Scientist: What is the target?

Colleague: Ubiquitin-related modifier 1 homolog, from Aculeata. The site spans strand, loop and short helical segments, mixing acidic side chains with leucines. All structures and binding effects here come from prediction, not laboratory measurement.

Scientist: The target sequence is: MSIESSSVPVIIEFGGGAELLFDKKKKHSVDLPGNEWTIQKLLFWIKDNLLKERPELFMQGDTVRPGILVLVNDTDWELLGESNYNINSGDTILFISTLHGG

The starting binder, a nanobody, is: EVQLVESGGGLVQPGGSLRLSCAASGYTVDDGDNGWYRQAPGKGREFVAAISRSGNTNYADSVKGRFTISRDNSKNTVYLQMNSLRAEDTAVYYCAALVRDLGRSLYWGQGTQVTVSS

Structure prediction before any mutation:
Amino acid sequence: MSIESSSVPVIIEFGGGAELLFDKKKKHSVDLPGNEWTIQKLLFWIKDNLLKERPELFMQGDTVRPGILVLVNDTDWELLGESNYNINSGDTILFISTLHGG
Amino acid sequence: EVQLVESGGGLVQPGGSLRLSCAASGYTVDDGDNGWYRQAPGKGREFVAAISRSGNTNYADSVKGRFTISRDNSKNTVYLQMNSLRAEDTAVYYCAALVRDLGRSLYWGQGTQVTVSS
């Protein structure tokens, strides 16, 4: 098909209070530049392009901070390979903070 | 206790079809994320397909258009319909479940063999 396609459109969503780290904006429709995107690569992109607070409030090392649930098209990322999941065009990735102690 | 029991594996010719079943107990299938993995000889486990609590699906690129994951809540069973089978689909197929209300533990079945050969 097209060889000049060099972006991956996705929807990035935040919930459970995680949106507070992103100026209270819950839904972000973005075109990820290039190709070959994993969730891990996405986390660094989010840090560099969307995050409005200190990085340790969202990430720990190369993954999400403990207490953040990650859903890809409403499926828990653990079933999909976690940070190694290969992102597809049109994916919705939801980050939910579970700060309520439980 | 969560238990997953796969069935429906067998020997099938290239181009053929097979339907795998995963009978679940210890949770209701619409309360968990359910999926299928496979492991060919000498290789690691490979994601095949998943269906979320809300019914959204995810597929590995290698099976898109050929495999369909589904579930029947009344039978508490998850299915994998495999069409247009190829030799490279030969593997032990494992049912997997992640049940968020039970501490987000990942549960596995014992597997069912699928062999695609003339």

Numbering is sequential along each chain, not by an antibody scheme. Is the G35F/L98K variant worth pursuing?

Colleague: No, predicted binding is far worse. Originally, CDR1's G35 grazes target L79, and CDR3's L98 rests against target D76 and E78. The variant has no reliable pose, so crowding by phenylalanine or burial of lysine are only guesses.

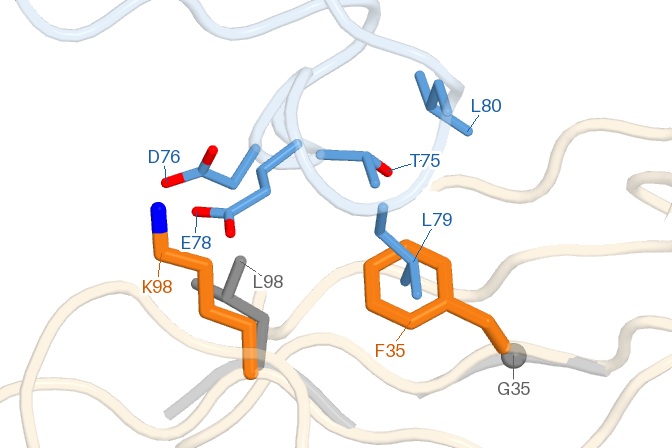
G35F/L98K laid onto the earlier pose near target D76, E78 and L79, with old side chains gray, new ones orange and target residues blue. In every panel, a dashed line is a polar contact in that particular model; only those that persist from model to model count as bonds in the text.

Scientist: What is the expected effect of S54T/A96V?

Colleague: It should enhance binding, and becomes the running best. In CDR2, threonine keeps serine's hydrogen bond to target D74. In CDR3, valine packs against target L79, which alanine hardly reached, and binder L106 joins it. Better hydrophobic coverage may help, though neither substitution is isolated.

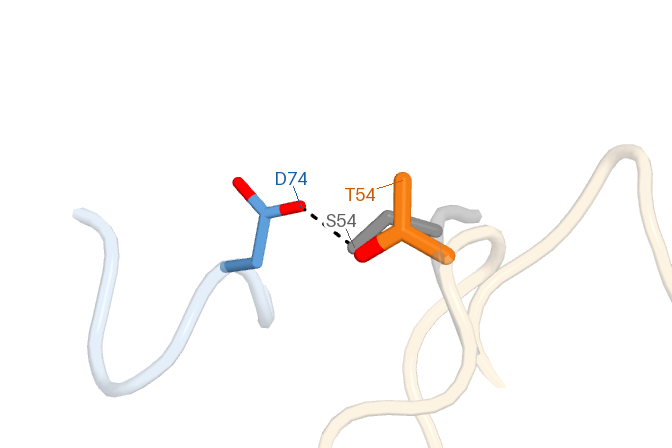
S54T beside target D74.

Scientist: Does S52A/R104K make the binder stick better?

Colleague: Yes, predicted binding improves, making this the running best. CDR2's alanine lies against target D74 and T75, as serine did. CDR3's lysine keeps arginine's salt bridge to target D76 but gives up E78 and L69. Binder R100 gains a bridge to D76, and T54 packs against D74. Credit belongs to the pair.

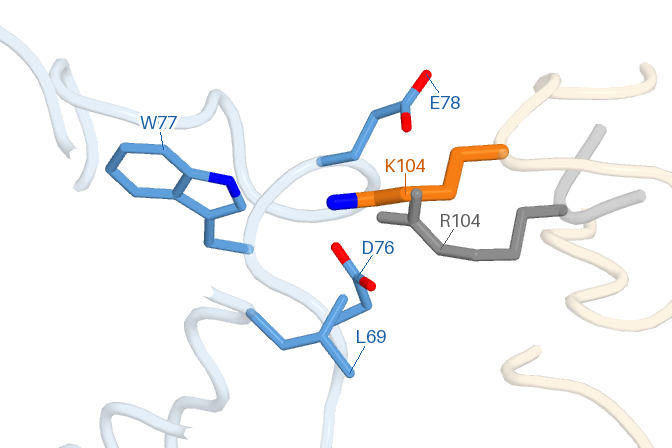
R104K with target L69, D76, W77 and E78.

Scientist: Is binding lower or higher after I51T/L106W?

Colleague: Much lower, in the prediction. CDR2's position 51 only brushes target T75 either way. Tryptophan in CDR3 meets target E78 and L79 as leucine did, but binder L98 loses E78. The ring may crowd its neighbors, or threonine may weaken the nanobody's core.

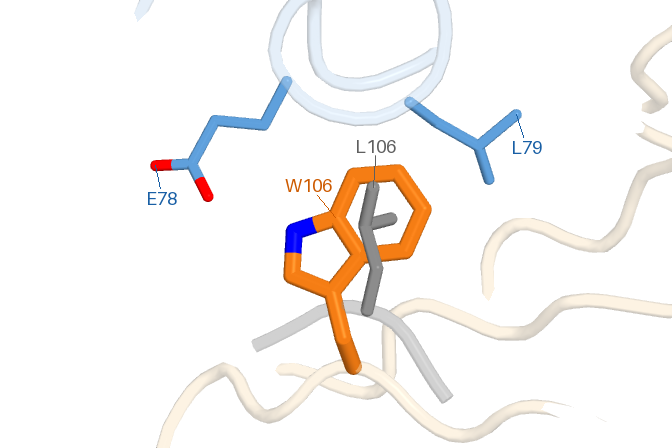
L106W beside target E78 and L79.

Scientist: Is T57S/R100I worth pursuing?

Colleague: Not for binding, which is predicted to stay about the same. CDR2's position 57 remains marginal to target N73. Isoleucine in CDR3 loses arginine's salt bridge to target D76 and finds no stable partner, suggesting that bridge is dispensable.

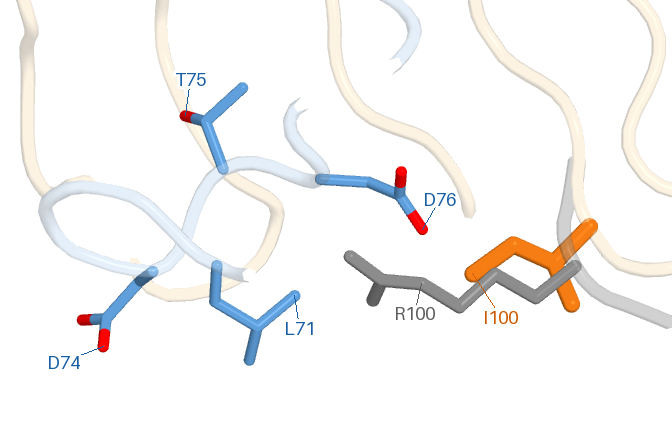
R100I near target L71, D74, T75 and D76.

Scientist: What should T54A/L106E do?

Colleague: It is expected to diminish binding sharply. Alanine loses threonine's hydrogen bond and packing with target D74. Glutamate abandons leucine's packing on target L79 and barely reaches E78, a like charge. Either could be costly.

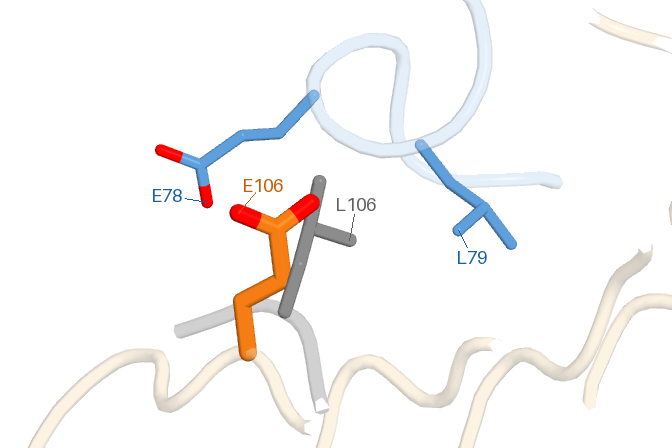
L106E near target E78 and L79.

Scientist: Does T54I improve the grip?

Colleague: No, modelled binding is worse. Isoleucine still lies against target D74 but has no hydroxyl to donate a hydrogen bond, so that bond probably matters.

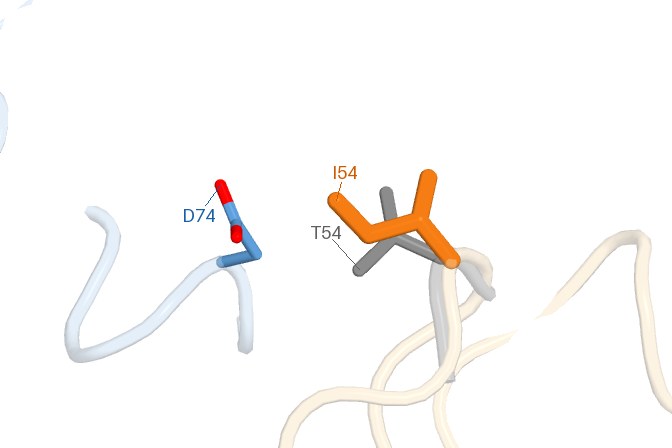
T54I beside target D74.

Scientist: Lower or higher with T57S alone?

Colleague: Neither; predicted binding is essentially the same. Both side chains scarcely touch target N73, so the methyl group seems to matter little. We keep threonine.

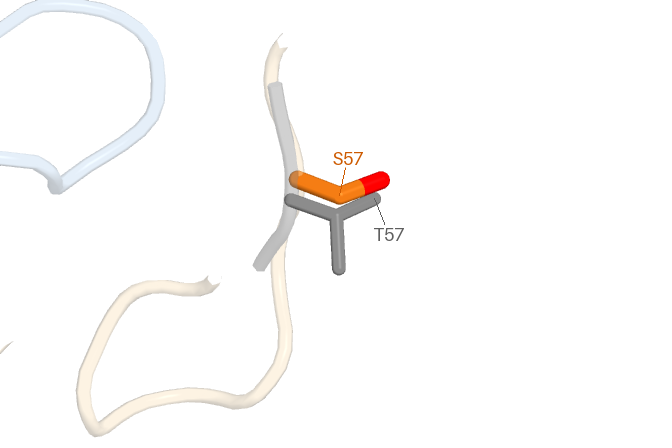
T57S, with no target residue close enough to draw.

Scientist: Is R100Y worth pursuing?

Colleague: Yes, it is predicted to bind better and becomes the running best. Tyrosine gives up the salt bridge and only skims target D76. Binder K104 now also packs against D76, while L98 loses target E78. These contacts don't readily explain the gain.

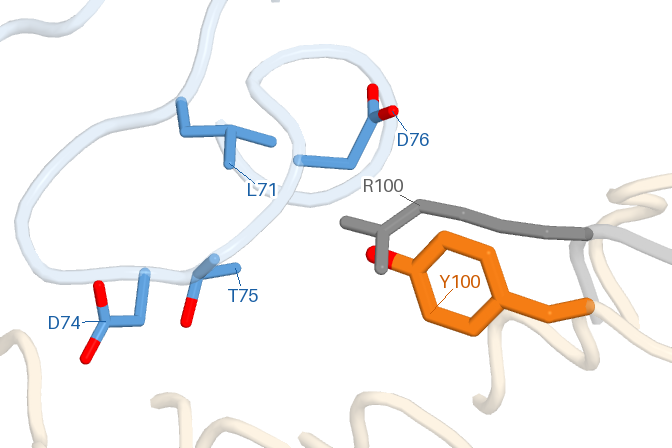
R100Y near target L71, D74, T75 and D76.

Scientist: What effect is expected from D33E?

Colleague: Weaker predicted binding. This CDR1 residue keeps its packing on target T75 and its hydrogen bond to the D76 backbone. It adds packing on D76, while binder L98 and K104 pick up target E78. Despite those additions, the longer acid may fit poorly beside another acid.

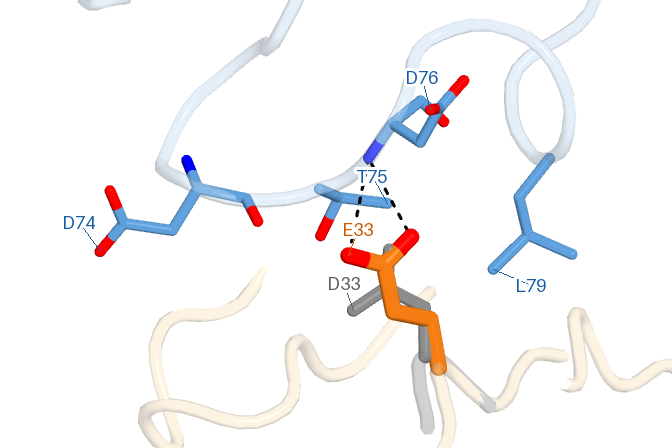
D33E with target D74, T75, D76 and L79.

Scientist: Does L98Q help it stick?

Colleague: No, computed binding is far worse. Glutamine retains leucine's contact with target D76 and adds a hydrogen bond to E78, and binder Y37 gains one to the target's G81 backbone. But binder K104 stops packing against D76. The new bonds may not repay the cost of shielding a polar group from water.

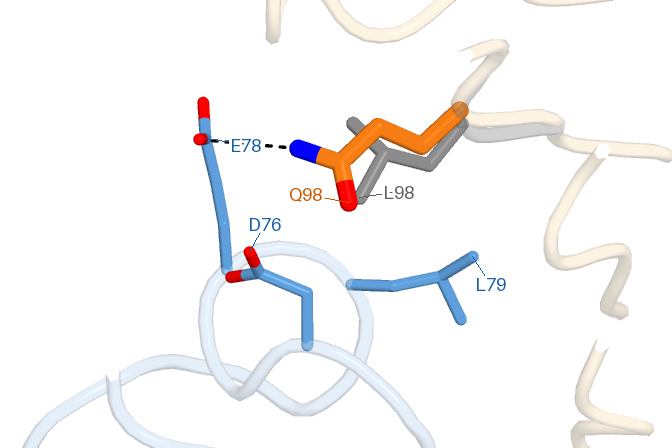
L98Q beside target D76, E78 and L79.

Scientist: Is binding lower or higher after L98R?

Colleague: Lower, by prediction. Arginine packs against and forms salt bridges with target D76 and E78, but binder K104 loses its hold on D76. The positive charges may compete where a nonpolar leucine leaves lysine undisturbed.

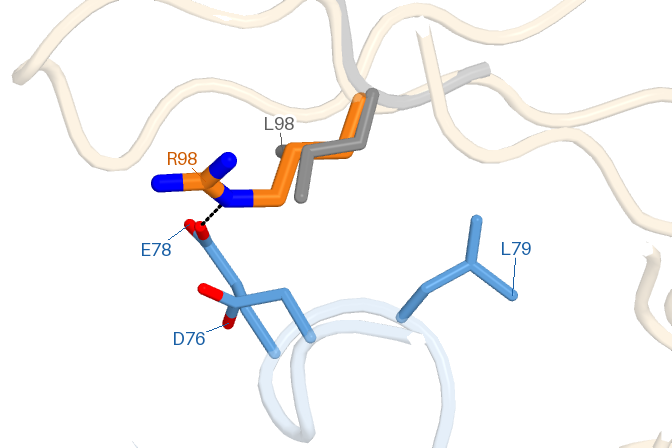
L98R beside target D76, E78 and L79.

Scientist: Is D33N/N34D worth pursuing?

Colleague: No, it is predicted to bind much worse. In CDR1, asparagine preserves aspartate's contacts with target T75 and the D76 backbone, and position 34 still hardly touches target L79. Binder L98 regains target E78, but framework Y37 loses its packing on L79. Moving the charge might disturb the loop; the contacts leave the cause uncertain.

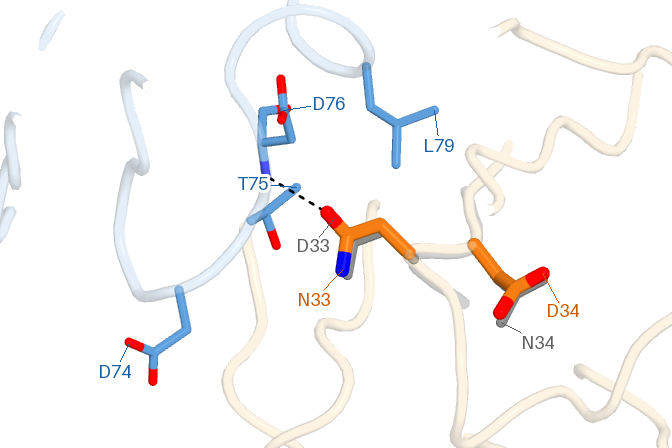
D33N/N34D near target D74, T75, D76 and L79.

Scientist: What do you expect from A52S/K104R?

Colleague: Diminished binding, the prediction says. Serine meets target D74 and T75 as alanine did. Arginine bridges to target E78 as well as D76 and reaches L69, yet binder Y59 loses its backbone hydrogen bond to target N88. Restoring the starting residues again points to alanine and lysine as the better pair.

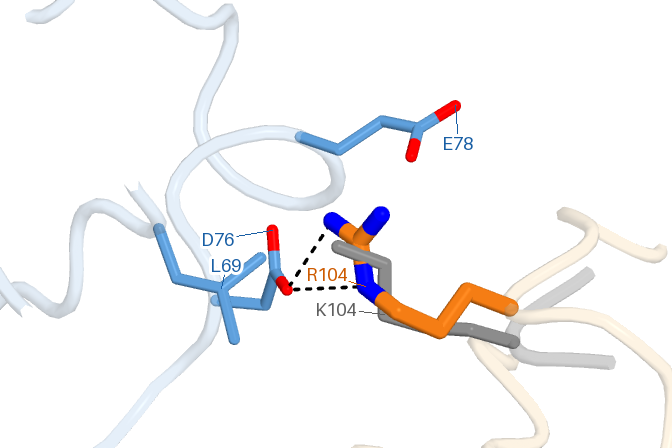
K104R with target L69, D76 and E78.

Scientist: Does N58A/L98T make it stick better?

Colleague: No, predicted binding falls steeply. CDR2's N58 hydrogen-bonds to target N73, T75 and the V72 backbone, and packs against L80; alanine merely grazes L80. The bond from binder Y59 to target N88 also goes, while threonine still contacts target D76. Losing the amide's network is a likely cause, though L98T may contribute.

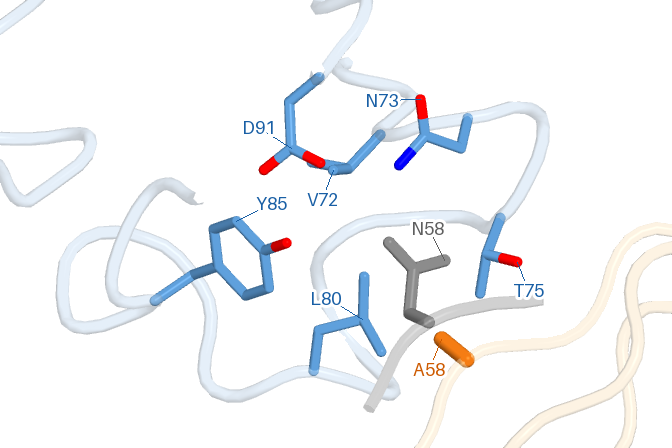
N58A near target V72, N73, T75 and L80.

Scientist: Lower or higher after N56D?

Colleague: Lower, as modelled. In the running best, this CDR2 asparagine donates a hydrogen bond to target D74. Aspartate cannot; it lies against target N73 with its charge close to D74, so repulsion is plausible. Binder L106 also loses target L79.

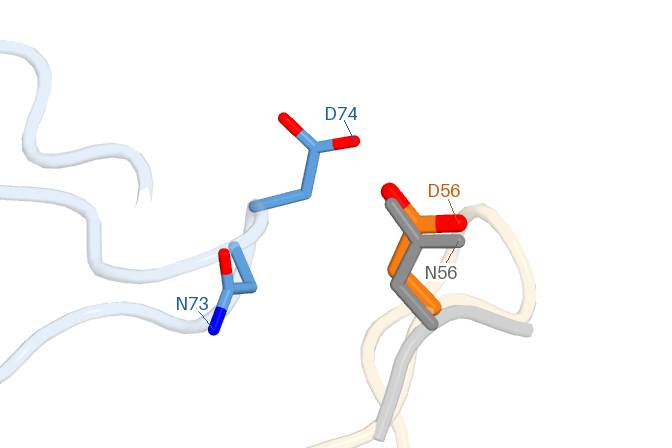
N56D beside target N73 and D74.

Scientist: Is A52Y/N58S worth pursuing?

Colleague: No, predicted binding is far worse, with no trustworthy pose. Tyrosine may not fit where alanine meets target D74 and T75, and serine may be too short for asparagine's hydrogen bonds. Both are conjectures.

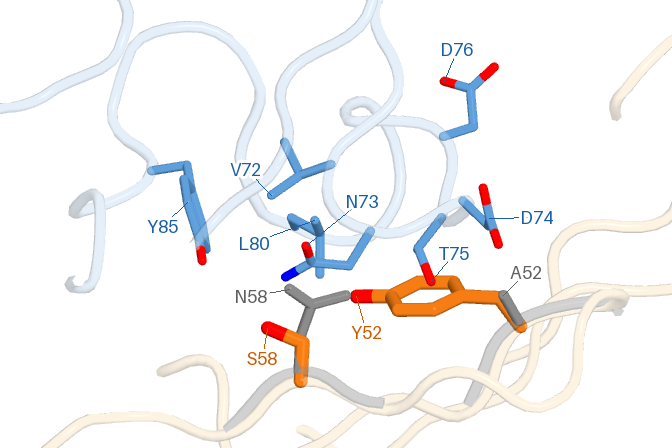
A52Y/N58S laid onto the earlier pose near target V72, N73, D74, T75 and L80.

Scientist: Which design is best overall?

Colleague: The one carrying S52A/S54T/A96V/R100Y/R104K, predicted to bind far better than the start, with a confidently modelled interface. Its sequence is: EVQLVESGGGLVQPGGSLRLSCAASGYTVDDGDNGWYRQAPGKGREFVAAIARTGNTNYADSVKGRFTISRDNSKNTVYLQMNSLRAEDTAVYYCVALVYDLGKSLYWGQGTQVTVSS

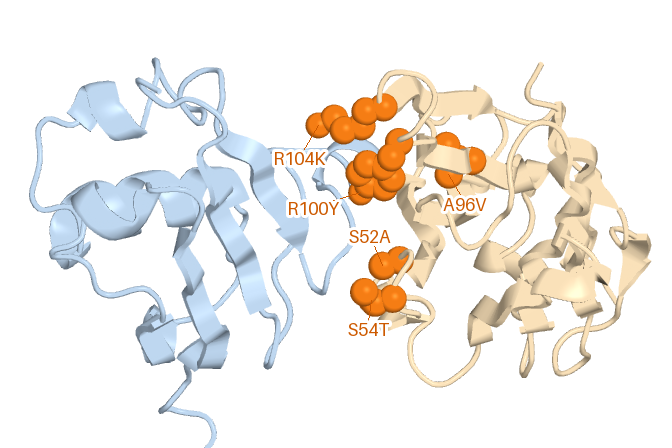
The final complex, target pale blue and binder pale orange, with side chains that differ from the start as orange spheres.

Scientist: So what does this target want from a binder?

Colleague: For the target's loop from N73 to D76, the predictions favor short polar side chains: binder T54 and N56 donating hydrogen bonds to D74, N58 bonding to N73 and T75, and D33 meeting the D76 backbone. They favor small A52 paired with K104, which supplies the salt bridge to D76.

Around target L79 and L80, they favor hydrophobic packing from binder Y37, F47, V96 and L106. Leucine is preferred at binder position 98 and tyrosine at 100, while 57 tolerates serine or threonine.

They argue against an acid at binder position 56, a longer acid at 33, losing the hydroxyl at 54, and polar replacements at 98, even ones that add salt bridges. Bulky rings at 35, 52 or 106, an acid at 34 or 106, and shortening N58 also look risky, though those appear only in paired substitutions.